# Editing a minibinder against a PadR domain protein

The target is a transcription regulator PadR N-terminal domain-containing protein from Atribacterota.

Target sequence: MTNTVQNFPSGRPGVQRILEPILLLFLTEKPSYGYELLERIRNVIPGWEEPDVGALYRFLRRLEKEQLLISNWSVEKIGPARRVYHITECGKKYLQLWMERLEKNRQLIDSILDHYKKIDISKTPKN

Starting binder: MSKEKLKKKAIKAVEKLLELIKKGDISDDTLNSIFERAGEMFDLMDDDGEGDEDDPYYRKFEKLFKKVAKEVRKKKKKLKKKKKQ

A model of the two together, with the target as the first chain:
């Protein structure tokens, strides 16, 4: 039995789903290692005091499996080796698609909020 | 070696990493390496990248990994304070 439509979330999917484009965005700025990415996520997502490190690594692994990023062990002359992640050209194209989707969603949200602001609920007819 | 024995070894390895963090003065680079090693061990626990909430080894490792992240952050804050002084 194969059921591929069970990706629709039952909980709070928004913050964790947005980790995918956030990770690609950070890696577009510069290659990064895992702890650095975790710290950068804390600074972007207000109110998320304890980022889910498991979710971070699940997204990194998925993105690498799909060749949207690659990773290497950094063999530095000084200090211990670290796993450094790099975005690929395919990853940049995928990120662009994500940004376009986010822009459309932002416009929808703005439209809903703007419509609400035009309605003065305190002055609507009482029945 | 069975998958279960590999998972048990990964849990023990992360527990040792957690002990290393607590022992004393640890450089920032070593803290980064400990975090990355814990991430590698998490790959052994996370079947197909989806997580398995029914696997008791996965749940235990996830809690340990969260502790590692907390302790690394705590130690990095201490290192930051020492540099300002």
């Amino acid at each position: 039995m194969t059921n591929t439509v069970q990706n629709f979330p039952s909980g709070r999917p928004g913050v964790q789903r947005i980790l995918e484009p956030i990770l690609l965005l950070f890696l577009t700025e510069k290659p990064s290692y895992g702890y650095e990415l975790l710290e950068r996520i804390r600074n972007v997502i207000p109110g998320w005091e304890e980022p889910d490190v498991g979710a971070l690594y699940r997204f990194l692994r998925r993105l690498e499996k799909e060749q949207l990023l690659i990773s290497n062990w950094s063999v530095e002359k000084i200090g211990p080796a670290r796993r450094v992640y790099h975005i690929t050209e395919c990853g940049k194209k995928y990120l662009q698609l994500w940004m376009e989707r986010l822009e459309k969603n932002r416009q929808l949200i703005d439209s809903i909020l703007d419509h609400y602001k035009k309605i003065d609920i305190s002055k609507t007819p009482k029945n | 070696m069975s998958k279960e024995k590999l998972k048990k070894k990964a849990i023990k390895a992360v527990e040792k990493l957690l002990e290393l963090i607590k022992k004393g003065d640890i450089s920032d680079d070593t803290l980064n390496s400990i975090f990355e090693r814990a991430g590698e061990m998490f790959d052994l626990m996370d079947d197909d990248g989806e997580g398995d909430e029914d696997d008791p080894y996965y749940r235990k490792f996830e809690k340990l990994f969260k502790k590692v992240a907390k302790e690394v952050r705590k130690k990095k804050k201490k290192l930051k304070k020492k540099k300002k002084q």

All structures and outcomes here were computed, not measured.

## Step 1: Glu36→Val

Binder Glu36, in helix 2, hydrogen-bonded to target Tyr57 and the backbone of target Gly34 and Tyr35. With valine, the design was predicted to bind worse than its parent sequence, the best design so far, and was set aside. No reliable pose emerged, probably because valine's side chain cannot form hydrogen bonds.

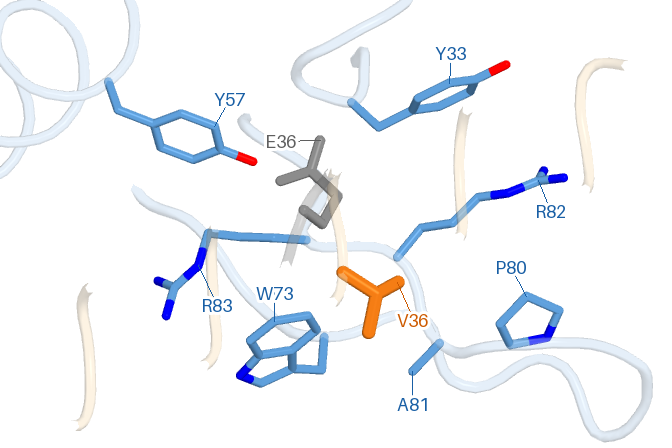
Glu36→Val near target Tyr33 and Tyr57, with the old side chain gray, the new one orange and target residues blue. These views use one predicted model apiece and draw its polar contacts as dashes; a bond that most other predictions lack is treated as absent in the text.

## Step 2: Asn32→Ile + Ser33→Ala + Asp47→Glu

In helix 2, Asn32 hydrogen-bonded to target Tyr33 and touched Arg82, while Ser33 lay against target Pro80. Loop residue Asp47 had no lasting partner. The edits raised predicted affinity and were kept. Ile32 packed against target Tyr33, Tyr35 and Arg82, Ala33 stayed on Pro80, and Glu47 formed a backbone hydrogen bond with Arg61. Broader packing may have helped, but no edit was tested alone.

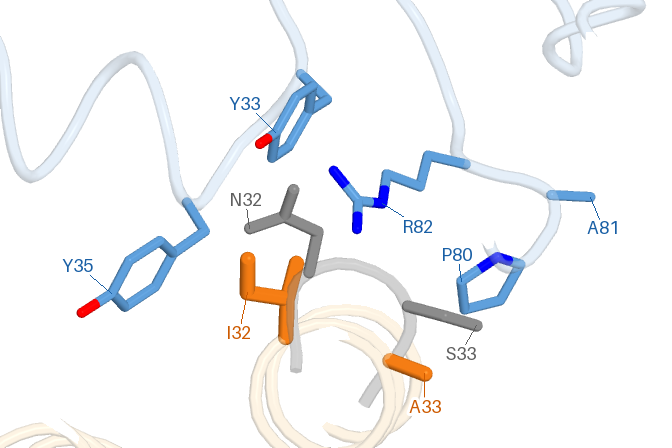
Asn32→Ile + Ser33→Ala near target Tyr33, Tyr35, Pro80 and Arg82.

## Step 3: Ile32→Pro + Leu44→Ile + Arg73→Asp

Ile32 touched target Tyr33, Tyr35 and Arg82; Leu44 had no steady contact. Arg73, in helix 3, bonded to target Glu50 and the Glu49 backbone, but pressed against the like-charged Arg42. The parent sequence remained by far the better predicted binder. The variant had no dependable pose, perhaps because proline disrupted helix 2.

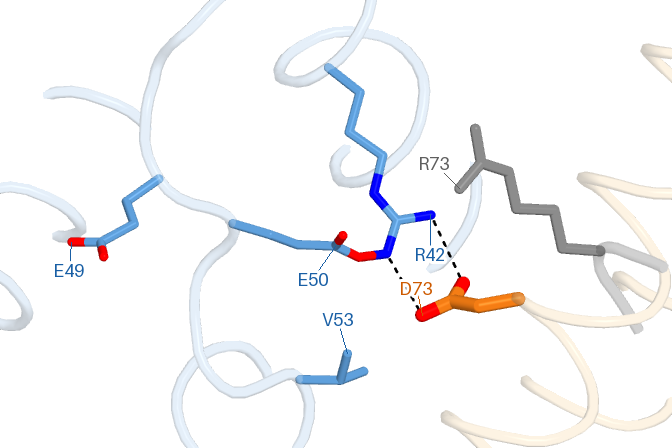
Arg73→Asp near target Arg42, Glu49 and Glu50.

## Step 4: Glu36→Asp + Leu44→Glu + Ala69→Glu

Glu36 touched target Tyr33 and bonded to the Gly34 and Tyr35 backbone. Leu44 lacked a partner, and Ala69, in helix 3, rested on target Val53. Predicted association was strongly disfavored, and the edits were dropped. The complex could not be modelled with confidence; a charge forced against Val53 was one possible cause.

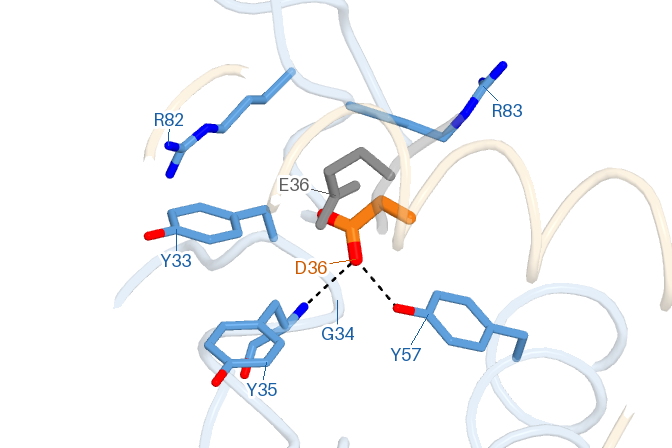
Glu36→Asp near target Gly34, Tyr35 and Tyr57.

## Step 5: Glu36→Asp

The same backbone-binding glutamate was now shortened alone. This appeared to enhance modelled binding and gave the new parent sequence. Asp36 packed against target Gly34 and hydrogen-bonded to Tyr57 and the Tyr35 backbone, while binder Arg37 reached target Trp73. The shorter acid probably fitted more closely, which pointed to the other edits as the problem in step 4.

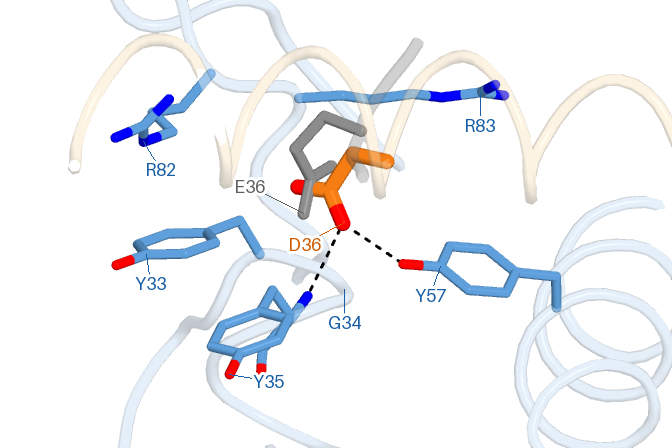
Glu36→Asp beside target Tyr33, Gly34, Tyr35 and Tyr57.

## Step 6: Phe35→Val + Arg37→Val + Lys76→Leu

Binder Phe35, in helix 2, filled a hydrophobic patch of target Tyr35, Leu38, Val53 and Tyr57. Arg37 touched target Trp73, and Lys76, in helix 3, touched target Tyr35. Predicted association deteriorated sharply, and the edits were discarded. Val35 and Leu76 reached only target Tyr35, and Val37 held no contact. Lost packing was the likely cause.

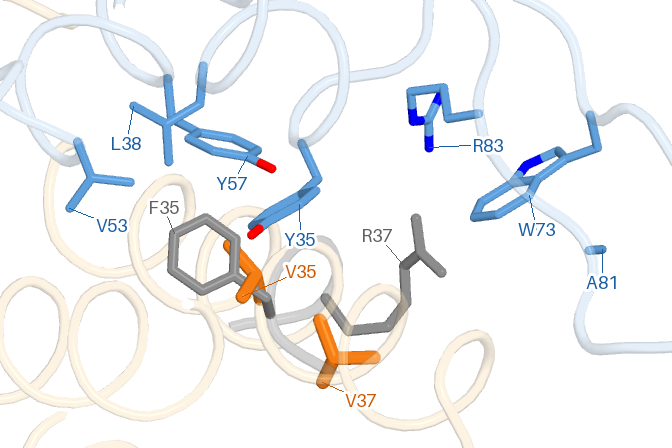
Phe35→Val + Arg37→Val near target Tyr35, Leu38, Val53, Tyr57 and Trp73.

## Step 7: Thr30→Asp + Asp36→Leu + Asp43→Tyr

Along helix 2, Thr30 grazed target Pro80, Asp36 bonded to target Tyr35 and Tyr57, and Asp43 formed a salt bridge with target Arg61. The variant was predicted to be much worse and was rejected. It found no convincing pose. As in step 1, losing the hydrogen bonds at position 36 was a plausible cause, though not isolated here.

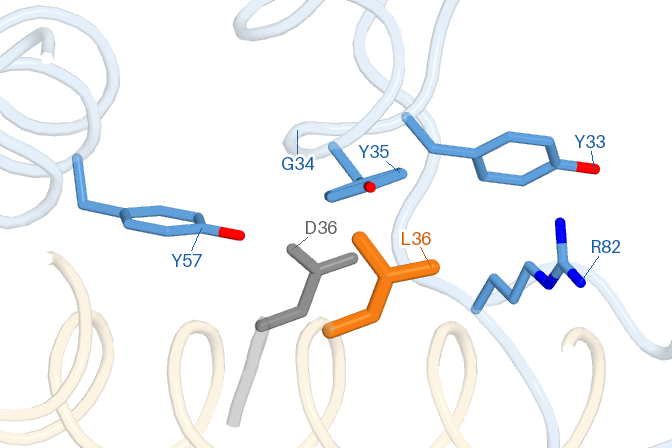
Asp36→Leu near target Gly34, Tyr35 and Tyr57.

## Step 8: Ile32→Ser + Asp43→Ala + Asp46→Tyr

Ile32 lay against target Tyr33, Tyr35 and Arg82. Asp43 and loop residue Asp46 paired with target Arg61 and Arg58, respectively. Predicted affinity rose, and this became the parent sequence. Ser32 touched only target Tyr35, Ala43 nestled against Tyr57, Arg58 and Arg61, and Tyr46 made a backbone hydrogen bond with Arg58. Other binder acids took over the salt bridges: Glu47 with target Arg61 and Lys65, and Asp52 with Arg58. Together, the edits may have allowed closer packing without sacrificing charge pairing.

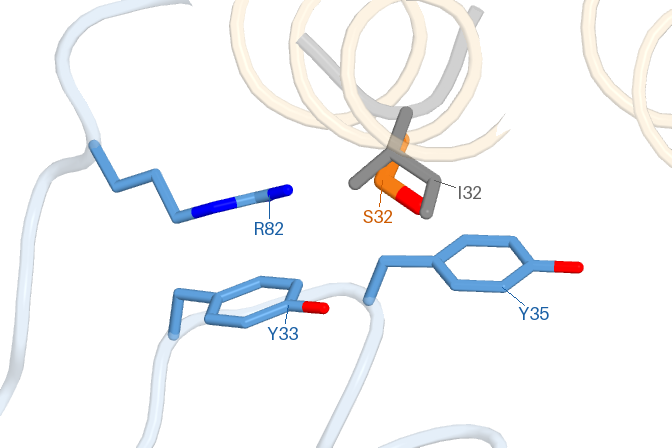
Ile32→Ser near target Tyr33, Tyr35 and Arg82.

## Step 9: Glu40→Asp + Leu44→Asp + Glu53→Met

In helix 2, Glu40 touched target Tyr57 and paired with Arg83, while Leu44 brushed target Arg61. Loop residue Glu53 had no steady partner. The parent sequence was predicted to bind far better and was retained. Met53 made no lasting contact. Both new aspartates paired with target Arg61, apparently displacing binder Glu47, and packing on target Gly34 and Trp73 was lost.

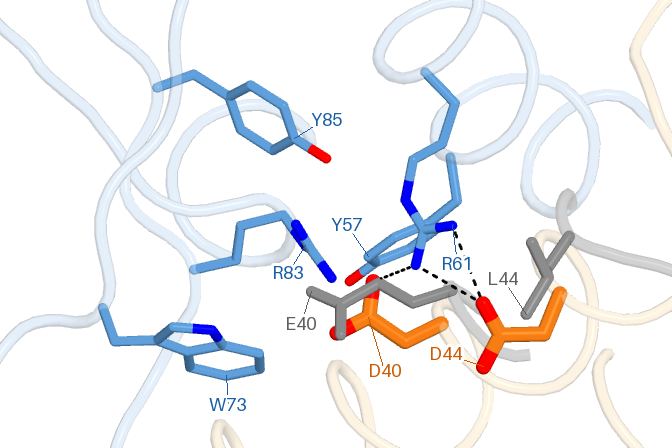
Glu40→Asp + Leu44→Asp near target Tyr57, Arg61 and Arg83.

## Step 10: Arg73→Tyr

Arg73 paired with target Glu50 but sat near the positive Arg42. With tyrosine, predicted association was on par with the parent sequence, which stayed. Tyr73 packed against target Tyr35 and Arg42 and hydrogen-bonded to the latter. These gains may have offset losing the salt bridge and binder Val72's contact with target Tyr35.

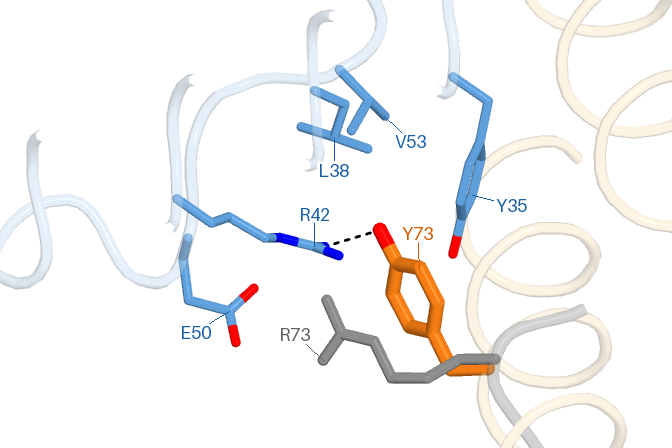
Arg73→Tyr near target Tyr35, Arg42 and Glu50.

## Step 11: Lys9→Met + Glu40→Asp + Arg73→Glu

Lys9, in helix 1, made no regular target contact; Glu40 and Arg73 paired with target Arg83 and Glu50, respectively. Modelled binding appeared unaffected, and the edits were not adopted. Met9 stayed uninvolved, Asp40 kept the Arg83 bridge, and Glu73 bonded to target Arg42 and Tyr35. Either acid therefore seemed acceptable at position 40.

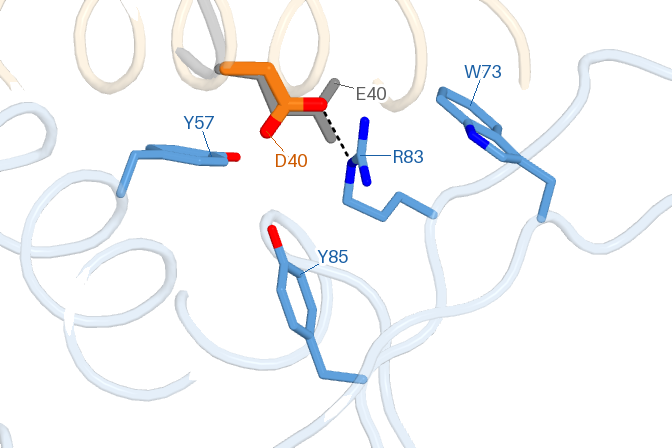
Glu40→Asp near target Tyr57 and Arg83.

## Step 12: Ile34→Leu + Glu40→Asp + Leu44→Asp

Ile34, in helix 2, had no stable target contact. Glu40 met target Tyr57 and Arg83, and Leu44 skimmed Arg61. Predicted association weakened greatly, so the parent sequence stood. Leu34 gained no partner, and step 9's pattern returned: both aspartates engaged target Arg61, Glu47 lost it, and packing on Gly34 and Trp73 disappeared. Since Asp40 was tolerated in step 11, Asp44, alone or with Asp40, was the likely cause.

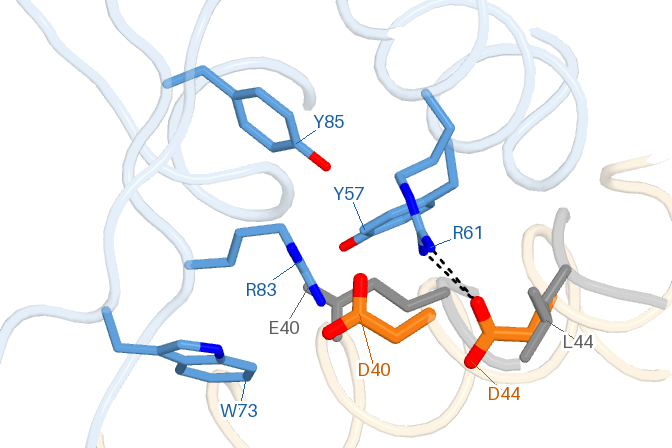
Glu40→Asp + Leu44→Asp beside target Arg61, Trp73 and Arg83.

## Step 13: Phe35→Ala

Binder Phe35 spanned target Tyr35, Leu38, Val53 and Tyr57. The alanine variant was predicted to be far worse and was abandoned. Ala35 reached only target Tyr35, and neighboring contacts with Gly34 and Trp73 vanished. This single edit supported the inference from step 6 that the patch needs a large hydrophobic side chain.

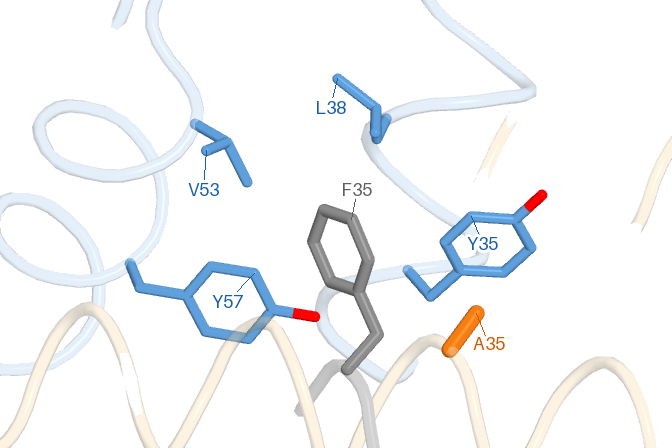
Phe35→Ala near target Tyr35, Leu38, Val53 and Tyr57.

## Step 14: Arg73→Glu

Arg73 lay between an attractive charge, target Glu50, and a repulsive one, target Arg42. Reversing its charge left predicted affinity essentially unchanged, and the parent sequence was kept. Glu73 paired with Arg42 and hydrogen-bonded to target Tyr35, while binder Val72 lost that ring. One set of contacts seemingly replaced another of similar worth.

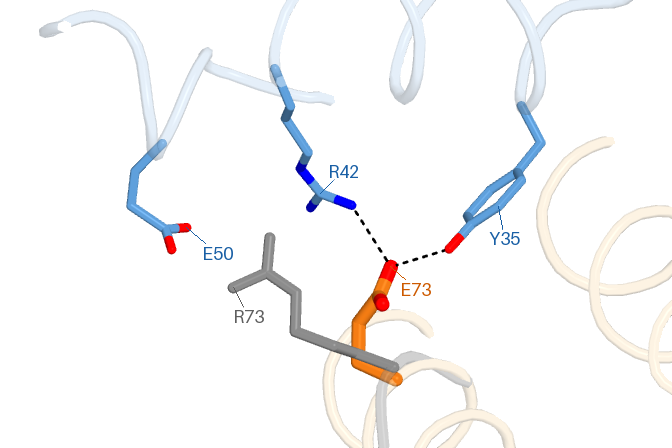
Arg73→Glu near target Tyr35, Arg42 and Glu50.

## Step 15: Lys76→Arg

Lys76 rested on target Tyr35. The parent sequence was the better predicted binder, so lysine stayed. Arg76 kept that contact and added a salt bridge with target Glu39, leaving no clear explanation for the decline.

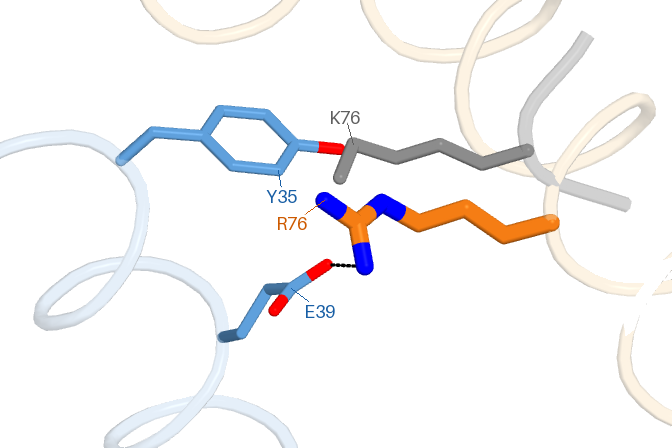
Lys76→Arg near target Tyr35 and Glu39.

## Step 16: Ser32→Asn + Asp36→Ala + Phe42→Met

Ser32 touched target Tyr35, Asp36 bonded to target Tyr35 and Tyr57, and Phe42, in helix 2, covered target Gly54 and Arg58. Predicted association was heavily disfavored, and the edits were dropped. Asn32 shifted to target Tyr33, Ala36 scarcely reached Tyr57, and Met42 kept only Gly54. Binder Asp29 also lost its bonds to target Arg82. The missing hydrogen bonds at position 36 probably contributed.

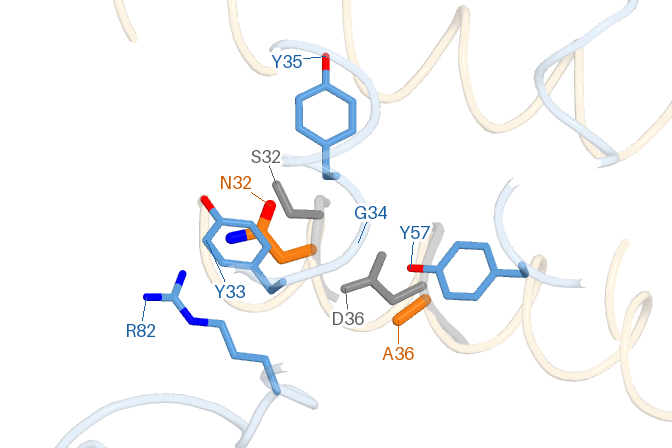
Asp36→Ala + Ser32→Asn near target Tyr33, Gly34, Tyr35 and Tyr57.

## What the predictions favor

The best design came from step 8 and carried Asn32→Ser + Ser33→Ala + Glu36→Asp + Asp43→Ala + Asp46→Tyr + Asp47→Glu. It had a confidently modelled interface and was predicted to bind far better than the starting binder.

Final binder: MSKEKLKKKAIKAVEKLLELIKKGDISDDTLSAIFDRAGEMFALMYEDGEGDEDDPYYRKFEKLFKKVAKEVRKKKKKLKKKKKQ

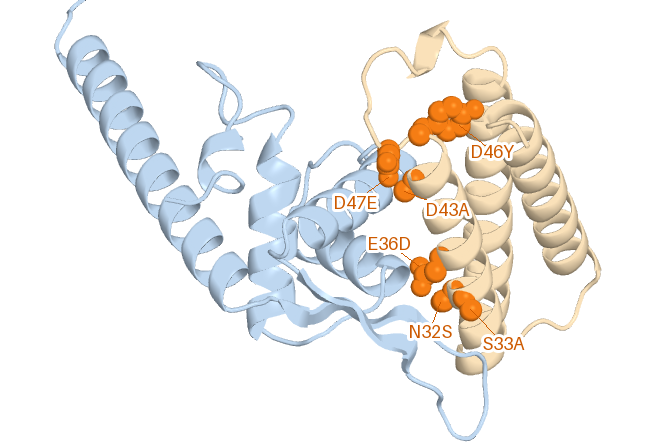
The final complex, with the target pale blue, the binder pale orange and side chains that differ from the start as orange spheres.

The predictions favored two anchors on binder helix 2: a large hydrophobic side chain, phenylalanine, at position 35, against target Tyr35, Leu38, Val53 and Tyr57, and an acid, preferably aspartate, at position 36, bonding to target Tyr57 and the Tyr35 backbone.

Around them, binder Phe42, Ala43 and Phe65 packed on the target helix spanning Val53 to Arg61, though none was tested alone. Binder acids met the target's positive charges: Asp29 with Arg82, Glu40 with Arg83, Glu47 with Arg61 and Lys65, and Asp52 with Arg58. Binder position 73 accepted arginine, tyrosine or glutamate.

The predictions argued against small side chains at binder position 35, nonpolar ones at 36 and arginine at 76. Less certainly, they disfavored an acid at 44 or 69 and proline at 32. An extra salt bridge did not by itself ensure better predicted binding.